# Nanobody design against a Bacteroidaceae helix-turn-helix type 11 domain-containing protein

Target sequence: MTTLSVISYIERINRVYRLIRMERTGSLDELASLLRVSRRTINNYLEELRLMGAEIRFSRRRNTYYFGNNFVLHATVEARIDADVLDKPHEKEDDIYNYNKH

Starting nanobody, numbered sequentially like the target: QVQLQESGGGLVQAGGSLRLSCAASGSIFSLNLMGWYRQAPGKEREFVAGINFFGGTLYADSVKGRFTISRDNAKNTVYLQMNSLKPEDTAVYYCAVDLNSLFLRALRRPDSLDYWGQGTQVTVSS

All structures and binding effects here are model predictions, and experiments might show something different.

## CDR3 and CDR2 against the target's helices

Round 1 combined F103Y and R105S and was predicted to be strongly deleterious. In the binder's CDR3, Phe103 had packed against target Tyr9, Asn44, Tyr45 and Glu48, while Arg105 hydrogen-bonded to target Asn44 despite the like charge of Arg40 nearby. The variant could not be placed reliably. An added hydroxyl or a lost hydrogen bond might have been responsible, and the starting design remained the incumbent.

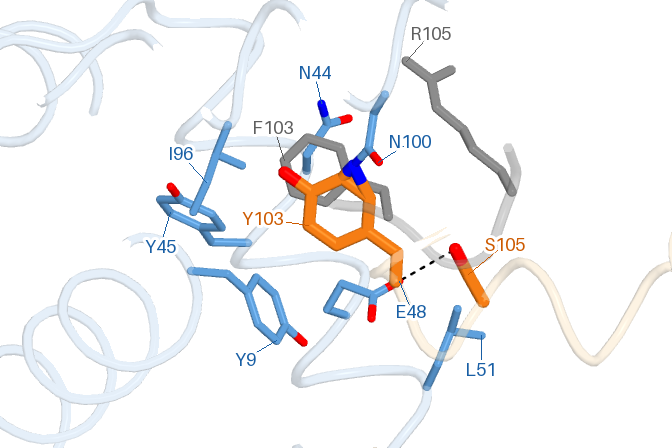
F103Y and R105S near target Tyr9, Asn44, Tyr45 and Glu48, with old side chains gray, new ones orange and target residues blue. Here and below, any dashes link polar atoms that lie close in one sampled model; some don't hold up in repeat predictions, and the text doesn't count them.

In round 2, F54L with R105I was predicted to be neutral and was not adopted. The binder's Phe54, in CDR2, had lain against target Tyr9, Ile10, Ile13, Met52, Leu73 and Ala75. Leucine kept only Tyr9, Met52 and Ala75, and the new Ile105 merely grazed target Glu48. As the pose shifted, binder Phe29 reached target Thr3 and binder Leu58 settled against target Leu51, perhaps offsetting the losses.

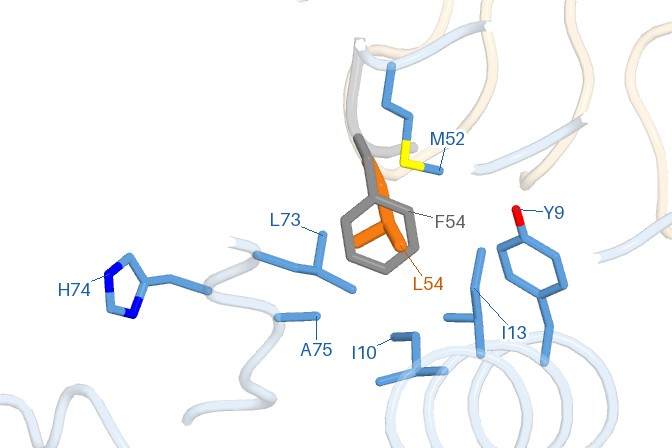
F54L among target Tyr9, Ile10, Ile13, Met52, Leu73 and Ala75.

G56L and L104Y, in round 3, were predicted to be strongly deleterious. Binder Gly56 had brushed target Leu51 and Met52. Binder Leu104 had packed on target Leu51 and hydrogen-bonded through its backbone to Glu48. No dependable pose remained, possibly because the added bulk crowded this patch.

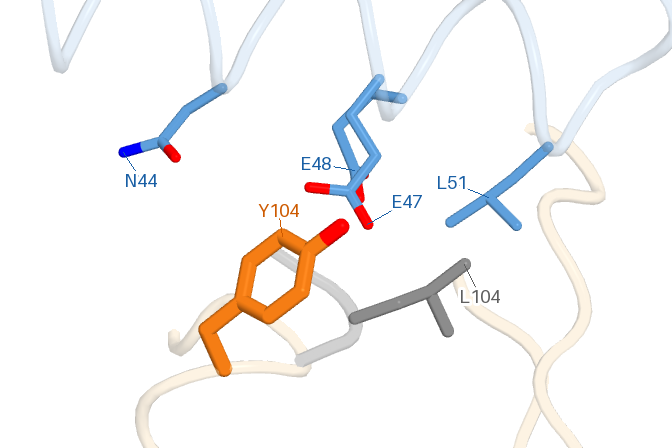
L104Y, laid onto the earlier pose, near target Glu48 and Leu51.

The prediction for round 4, comprising N32V, N52K, F103I and L104N, was also strongly deleterious. Binder Asn32 had only skimmed target Val6 and Tyr9, but the other changes removed Asn52's hydrogen-bonding amide, Phe103's ring and Leu104's hydrophobic side chain. All of those binder residues had engaged target Glu48, so their combined loss may explain the uncertain placement.

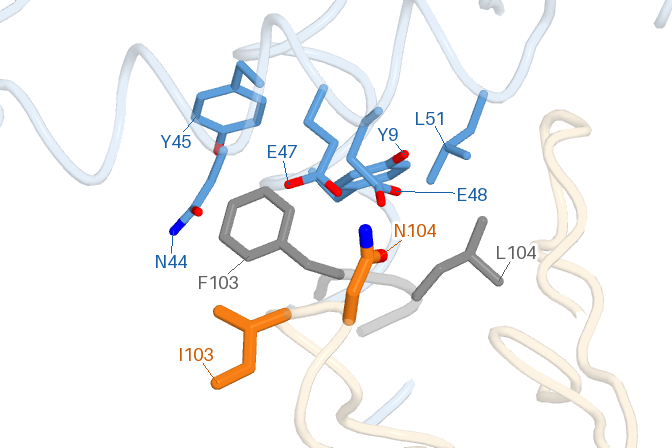
F103I and L104N, laid onto the earlier pose, beside target Tyr9, Tyr45, Glu48 and Leu51.

Round 5 brought N52S, L99K, N100D and L113M, together predicted to be deleterious. Binder Leu99 had just grazed target Thr2, and binder Asn100 and Leu113 had no stable contacts. With no reliable pose to inspect, one plausible cause was that serine could not reach target Glu48 as Asn52 had.

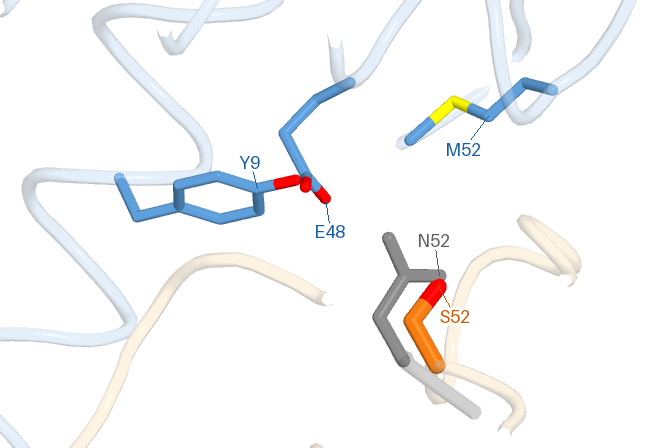
N52S near target Tyr9, Glu48 and Met52.

L102M and R105S were predicted to be strongly deleterious in round 6. Methionine replaced a branched CDR3 leucine resting on target Tyr9, and serine replaced the arginine bonded to target Asn44. The binding mode became unclear. R105S recurred from round 1, though neither round isolated it.

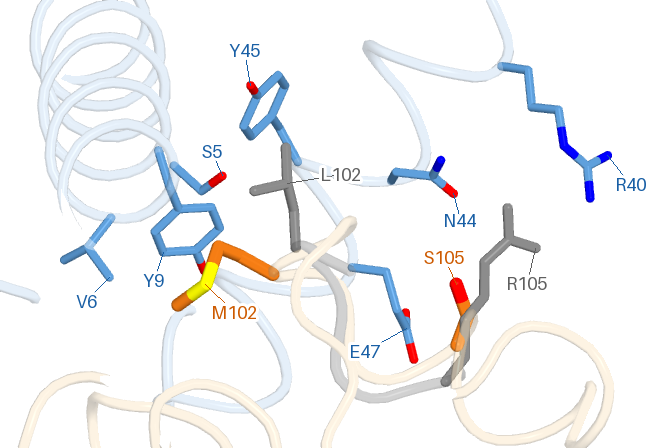
L102M and R105S near target Tyr9, Arg40 and Asn44.

For round 7, I28F, L31I, L102R and F103R, the predicted effect was strongly deleterious. The CDR1 residues had made no lasting target contact, whereas binder Leu102 and Phe103 both packed on target Tyr9. Making both neighbors charged at once may have removed too much hydrophobic surface to define a pose.

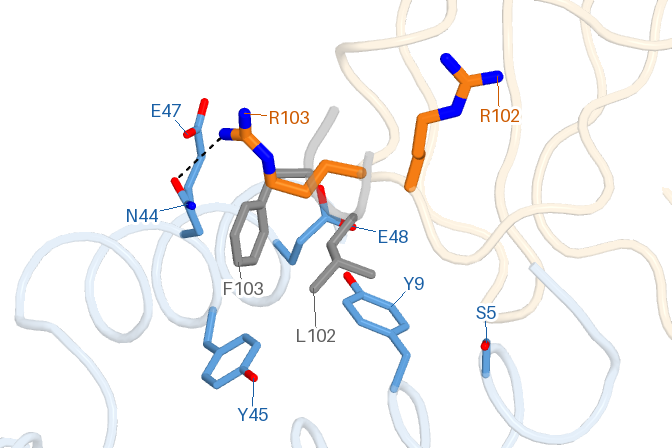
L102R and F103R beside target Tyr9, Asn44, Tyr45 and Glu48.

Round 8 paired F103Y with L104H and was predicted to be strongly deleterious. Both changes added polarity where the binder had packed against target Tyr9, Tyr45 and Leu51, and no trustworthy complex emerged. Burying polar groups without suitable partners could account for this.

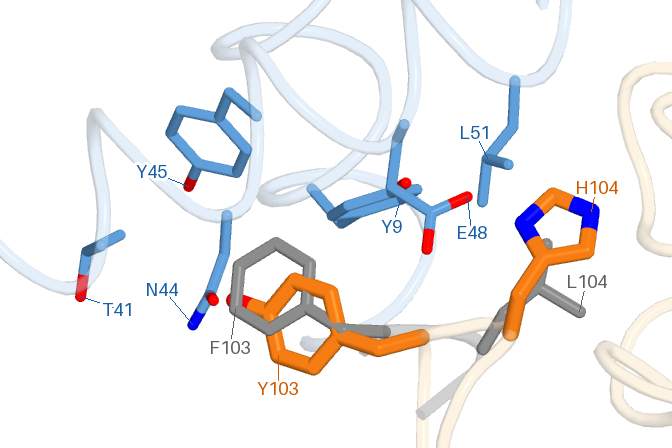
F103Y and L104H near target Tyr9, Tyr45, Glu48 and Leu51.

## The hydrophobic patch around target Met52 and the surrounding loops

I28F, F54Y, L58K and R105N made up round 9, predicted to be strongly deleterious. Binder Ile28 had no steady partner, Leu58 lightly touched target Leu51, and Arg105 bonded to target Asn44. The variant's position was unresolved. Tyrosine may have fitted poorly in Phe54's largely nonpolar site, although the new lysine and asparagine could also have contributed.

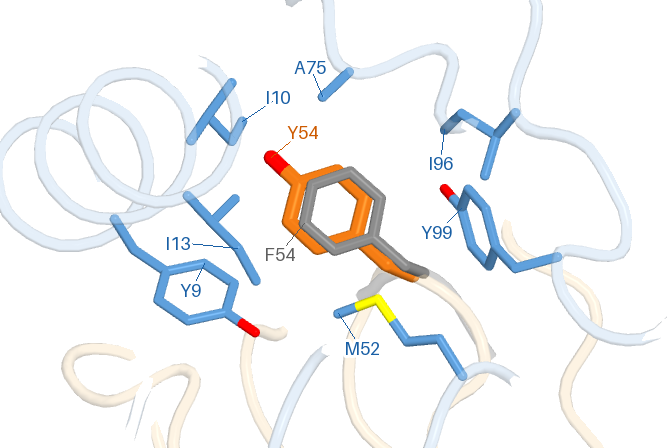
F54Y, laid onto the earlier pose, among target Tyr9, Ile10, Ile13, Met52 and Ala75.

In round 10, N32Y, F54L, G56W and F103R were predicted to be strongly deleterious, leaving no credible pose. Leucine at binder position 54 had been tolerated in round 2. Suspicion therefore fell on the large rings introduced near target Tyr9 and Met52, and on the loss of the binder's Phe103 packing.

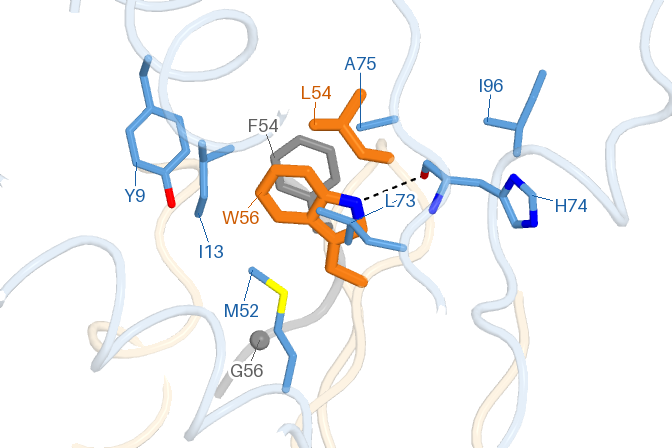
F54L and G56W near target Tyr9, Ile13, Met52 and Leu73.

A deleterious effect was predicted for round 11, which introduced L33I, D98N and A106S. None of the original residues had consistently touched the target, so contacts did not explain the result or the loss of a reliable pose.

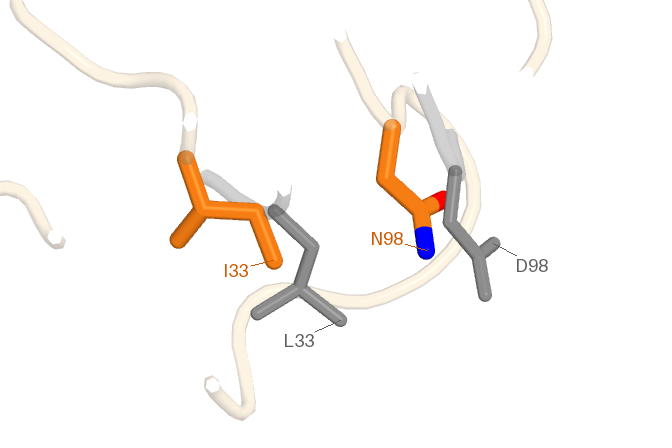
L33I and D98N, with no target residue close enough to be drawn.

Round 12, F54N with L58P, was predicted to be strongly deleterious. Asparagine replaced the binder ring that had covered target Ile10, Ile13 and Met52, while proline restricted the backbone near target Leu51. Either lost hydrophobic burial or a distorted CDR2 could explain why the variant found no settled position.

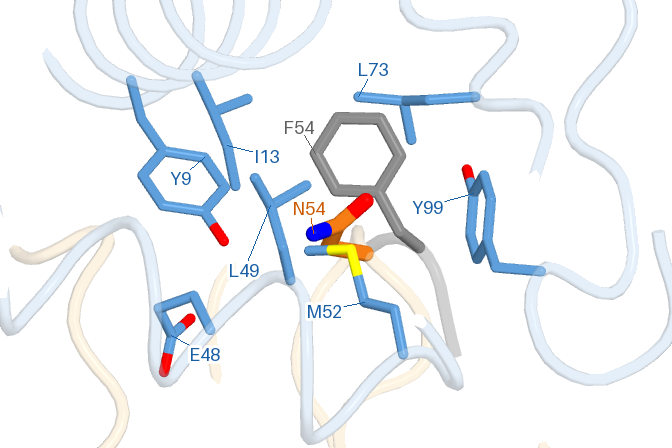
F54N, laid onto the earlier pose, near target Tyr9, Ile13, Met52 and Leu73.

## Around target Tyr9 and Glu48

L102F and R105K, in round 13, were predicted to be beneficial and gave a new incumbent. Where binder Leu102 had packed on target Tyr9 alone, phenylalanine also reached Arg12. Binder Lys105 preserved the hydrogen bond to target Asn44 and still sat near Arg40. The pose shifted, bringing binder Leu58 against target Leu51. Broader packing was a plausible source of the gain, though the changes were not separated.

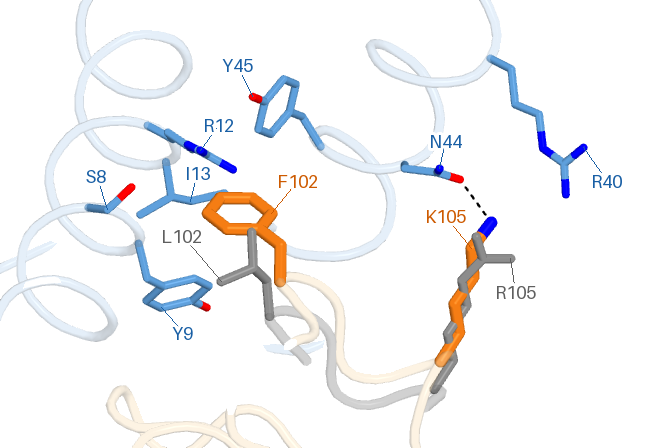
L102F and R105K near target Tyr9, Arg12, Arg40 and Asn44.

Round 14 added N32W, F54I, F102D and F103S to that incumbent and was predicted to be strongly deleterious. Binder Asn32, by then packed on target Tyr9, became much bulkier. Meanwhile the binder lost the rings facing the target's Met52 patch, Tyr9 and Arg12, and Tyr45. So much lost packing probably explained the absence of a convincing pose.

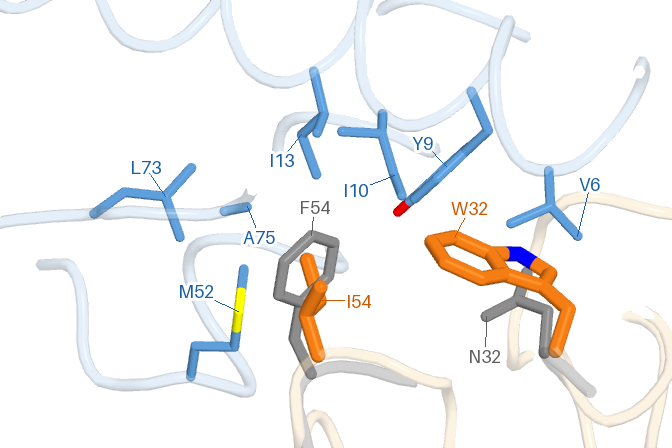
F54I and N32W near target Val6, Tyr9, Ile10 and Met52.

The round 15 pair, N52R and T57I, was likewise predicted to be strongly deleterious. In the incumbent, binder Asn52 hydrogen-bonded to target Tyr9 and Glu48, and Thr57 made a backbone-to-backbone bond with target Leu51. The variant could not be positioned with confidence. Arginine can pair with glutamate, but this result, alongside the lysine and serine variants, suggested that asparagine's geometry mattered more than charge.

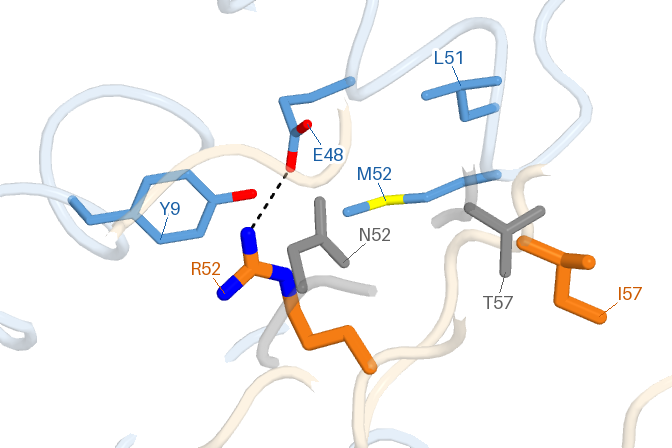
N52R and T57I beside target Tyr9, Glu48, Leu51 and Met52.

## Target Tyr9, Tyr45 and the N-terminus

In round 16, F29I, F53I, L99V and F102W were predicted to be beneficial, and all were carried forward. Binder Trp102 kept the packing on target Tyr9 and Arg12, added target His102, and hydrogen-bonded to Ser5, something phenylalanine's side chain could not do. In the shifted pose, binder position 53 traded target Val6 and Ile10 for packing on Val77 and a backbone bond to Thr76.

There were losses too. Binder position 29 left target Thr3 and only brushed Ile81, position 99 left target Met1 and grazed Thr2, and binder Asn52 lost its bond to target Tyr9. The new contacts presumably outweighed these, but no single change could be credited.

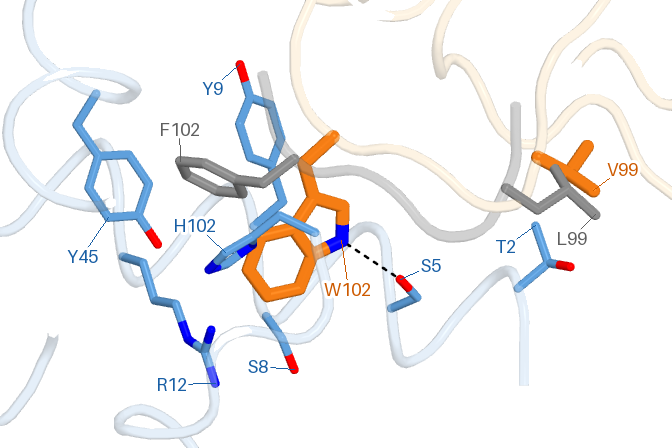
F102W and L99V near target Thr2, Ser5, Tyr9, Arg12 and His102.

Round 17 applied F54L, W102R and F103W, which were predicted to be beneficial and became the incumbent. Binder Arg102 gave up target Ser5, Arg12 and His102, but packed on Met1 and Tyr9 and hydrogen-bonded to Tyr45. Binder Trp103 retained phenylalanine's partners and extended to target Thr41. Binder Leu54 held target Tyr9, Ile10, Met52 and Ala75 while releasing Ile13, Leu73 and His74.

The pose moved again, restoring the bond from binder Asn52 to target Tyr9, while binder Ile53 and Leu104 stopped packing on target Val77 and Glu48, respectively. Arginine at 102 had also appeared in round 7. It may have suited this design because an aromatic neighbor remained at 103.

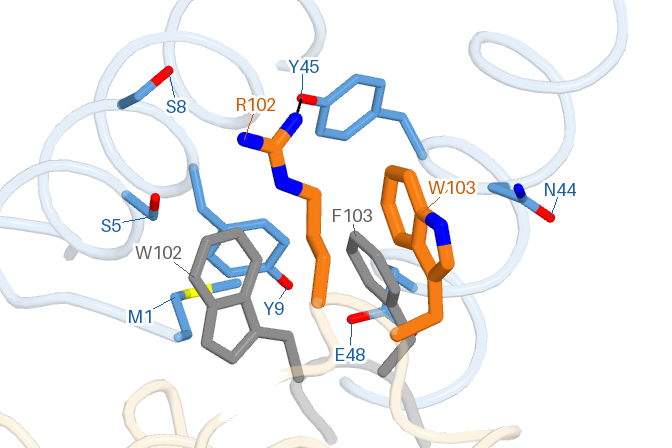
W102R and F103W among target Met1, Tyr9, Asn44, Tyr45 and Glu48.

L54F, V99L, R102L and W103F, the changes of round 18, were predicted to be deleterious and were not kept. Binder Phe54 regained target Ile13, Leu73 and His74, and binder Leu104 again packed on target Glu48. However, binder Leu99 lost valine's backbone bond with target Met1, Leu102 kept only target Tyr9, and Phe103 lacked tryptophan's reach to target Tyr9 and Thr41. Wider CDR2 packing apparently could not compensate for these CDR3 losses.

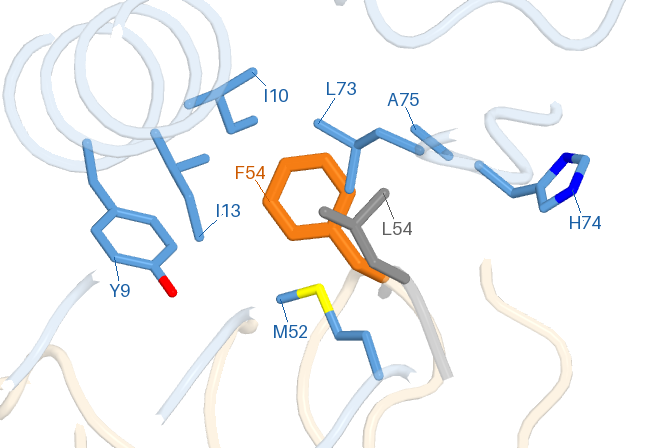
L54F among target Tyr9, Ile10, Ile13, Met52, Leu73, His74 and Ala75.

## The overall design and the target's preferences

The best design came from round 17 and carried F29I, F53I, F54L, L99V, L102R, F103W and R105K. It had a confidently modelled interface and was predicted to be a large improvement on the start.

Final sequence: QVQLQESGGGLVQAGGSLRLSCAASGSIISLNLMGWYRQAPGKEREFVAGINILGGTLYADSVKGRFTISRDNAKNTVYLQMNSLKPEDTAVYYCAVDVNSRWLKALRRPDSLDYWGQGTQVTVSS

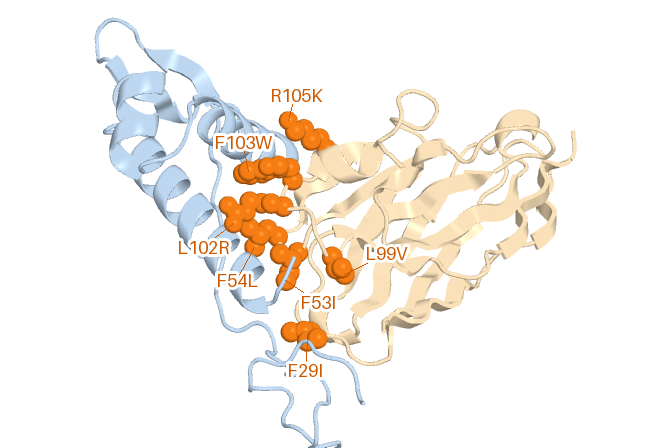
The final complex, with the target pale blue, the binder pale orange and side chains that differ from the start as orange spheres.

The predictions favored an interface centered on target Tyr9 and Glu48. In CDR3, that meant a large aromatic residue without a hydroxyl at 103, tryptophan in the best design, spanning target Tyr9, Thr41, Asn44, Tyr45 and Glu48. Position 102 suited large side chains able to pack on target Tyr9 and reach further, with arginine also bonding to Tyr45. Leucine at 104 covered target Leu51 while its backbone bonded to Glu48. Lysine or arginine at 105 reached target Asn44 despite nearby Arg40, although a variant with isoleucine there was tolerated.

In CDR2, the predictions favored asparagine at 52, bonding to target Tyr9 and Glu48, and leucine or phenylalanine at 54, against target Ile10, Met52 and Ala75. Binder Thr57 and Leu58 held target Leu51 by a backbone bond and packing. At the edges, binder Ile29, Ile53 and Val99 met target Asp82, Val6 and Met1, respectively.

The predictions disfavored designs that replaced binder Asn52 or Leu104, enlarged Gly56, put polar residues at 54, used serine or asparagine at 105, or put tyrosine or a nonaromatic residue at 103. Every round combined changes, so these are patterns across variants rather than isolated effects.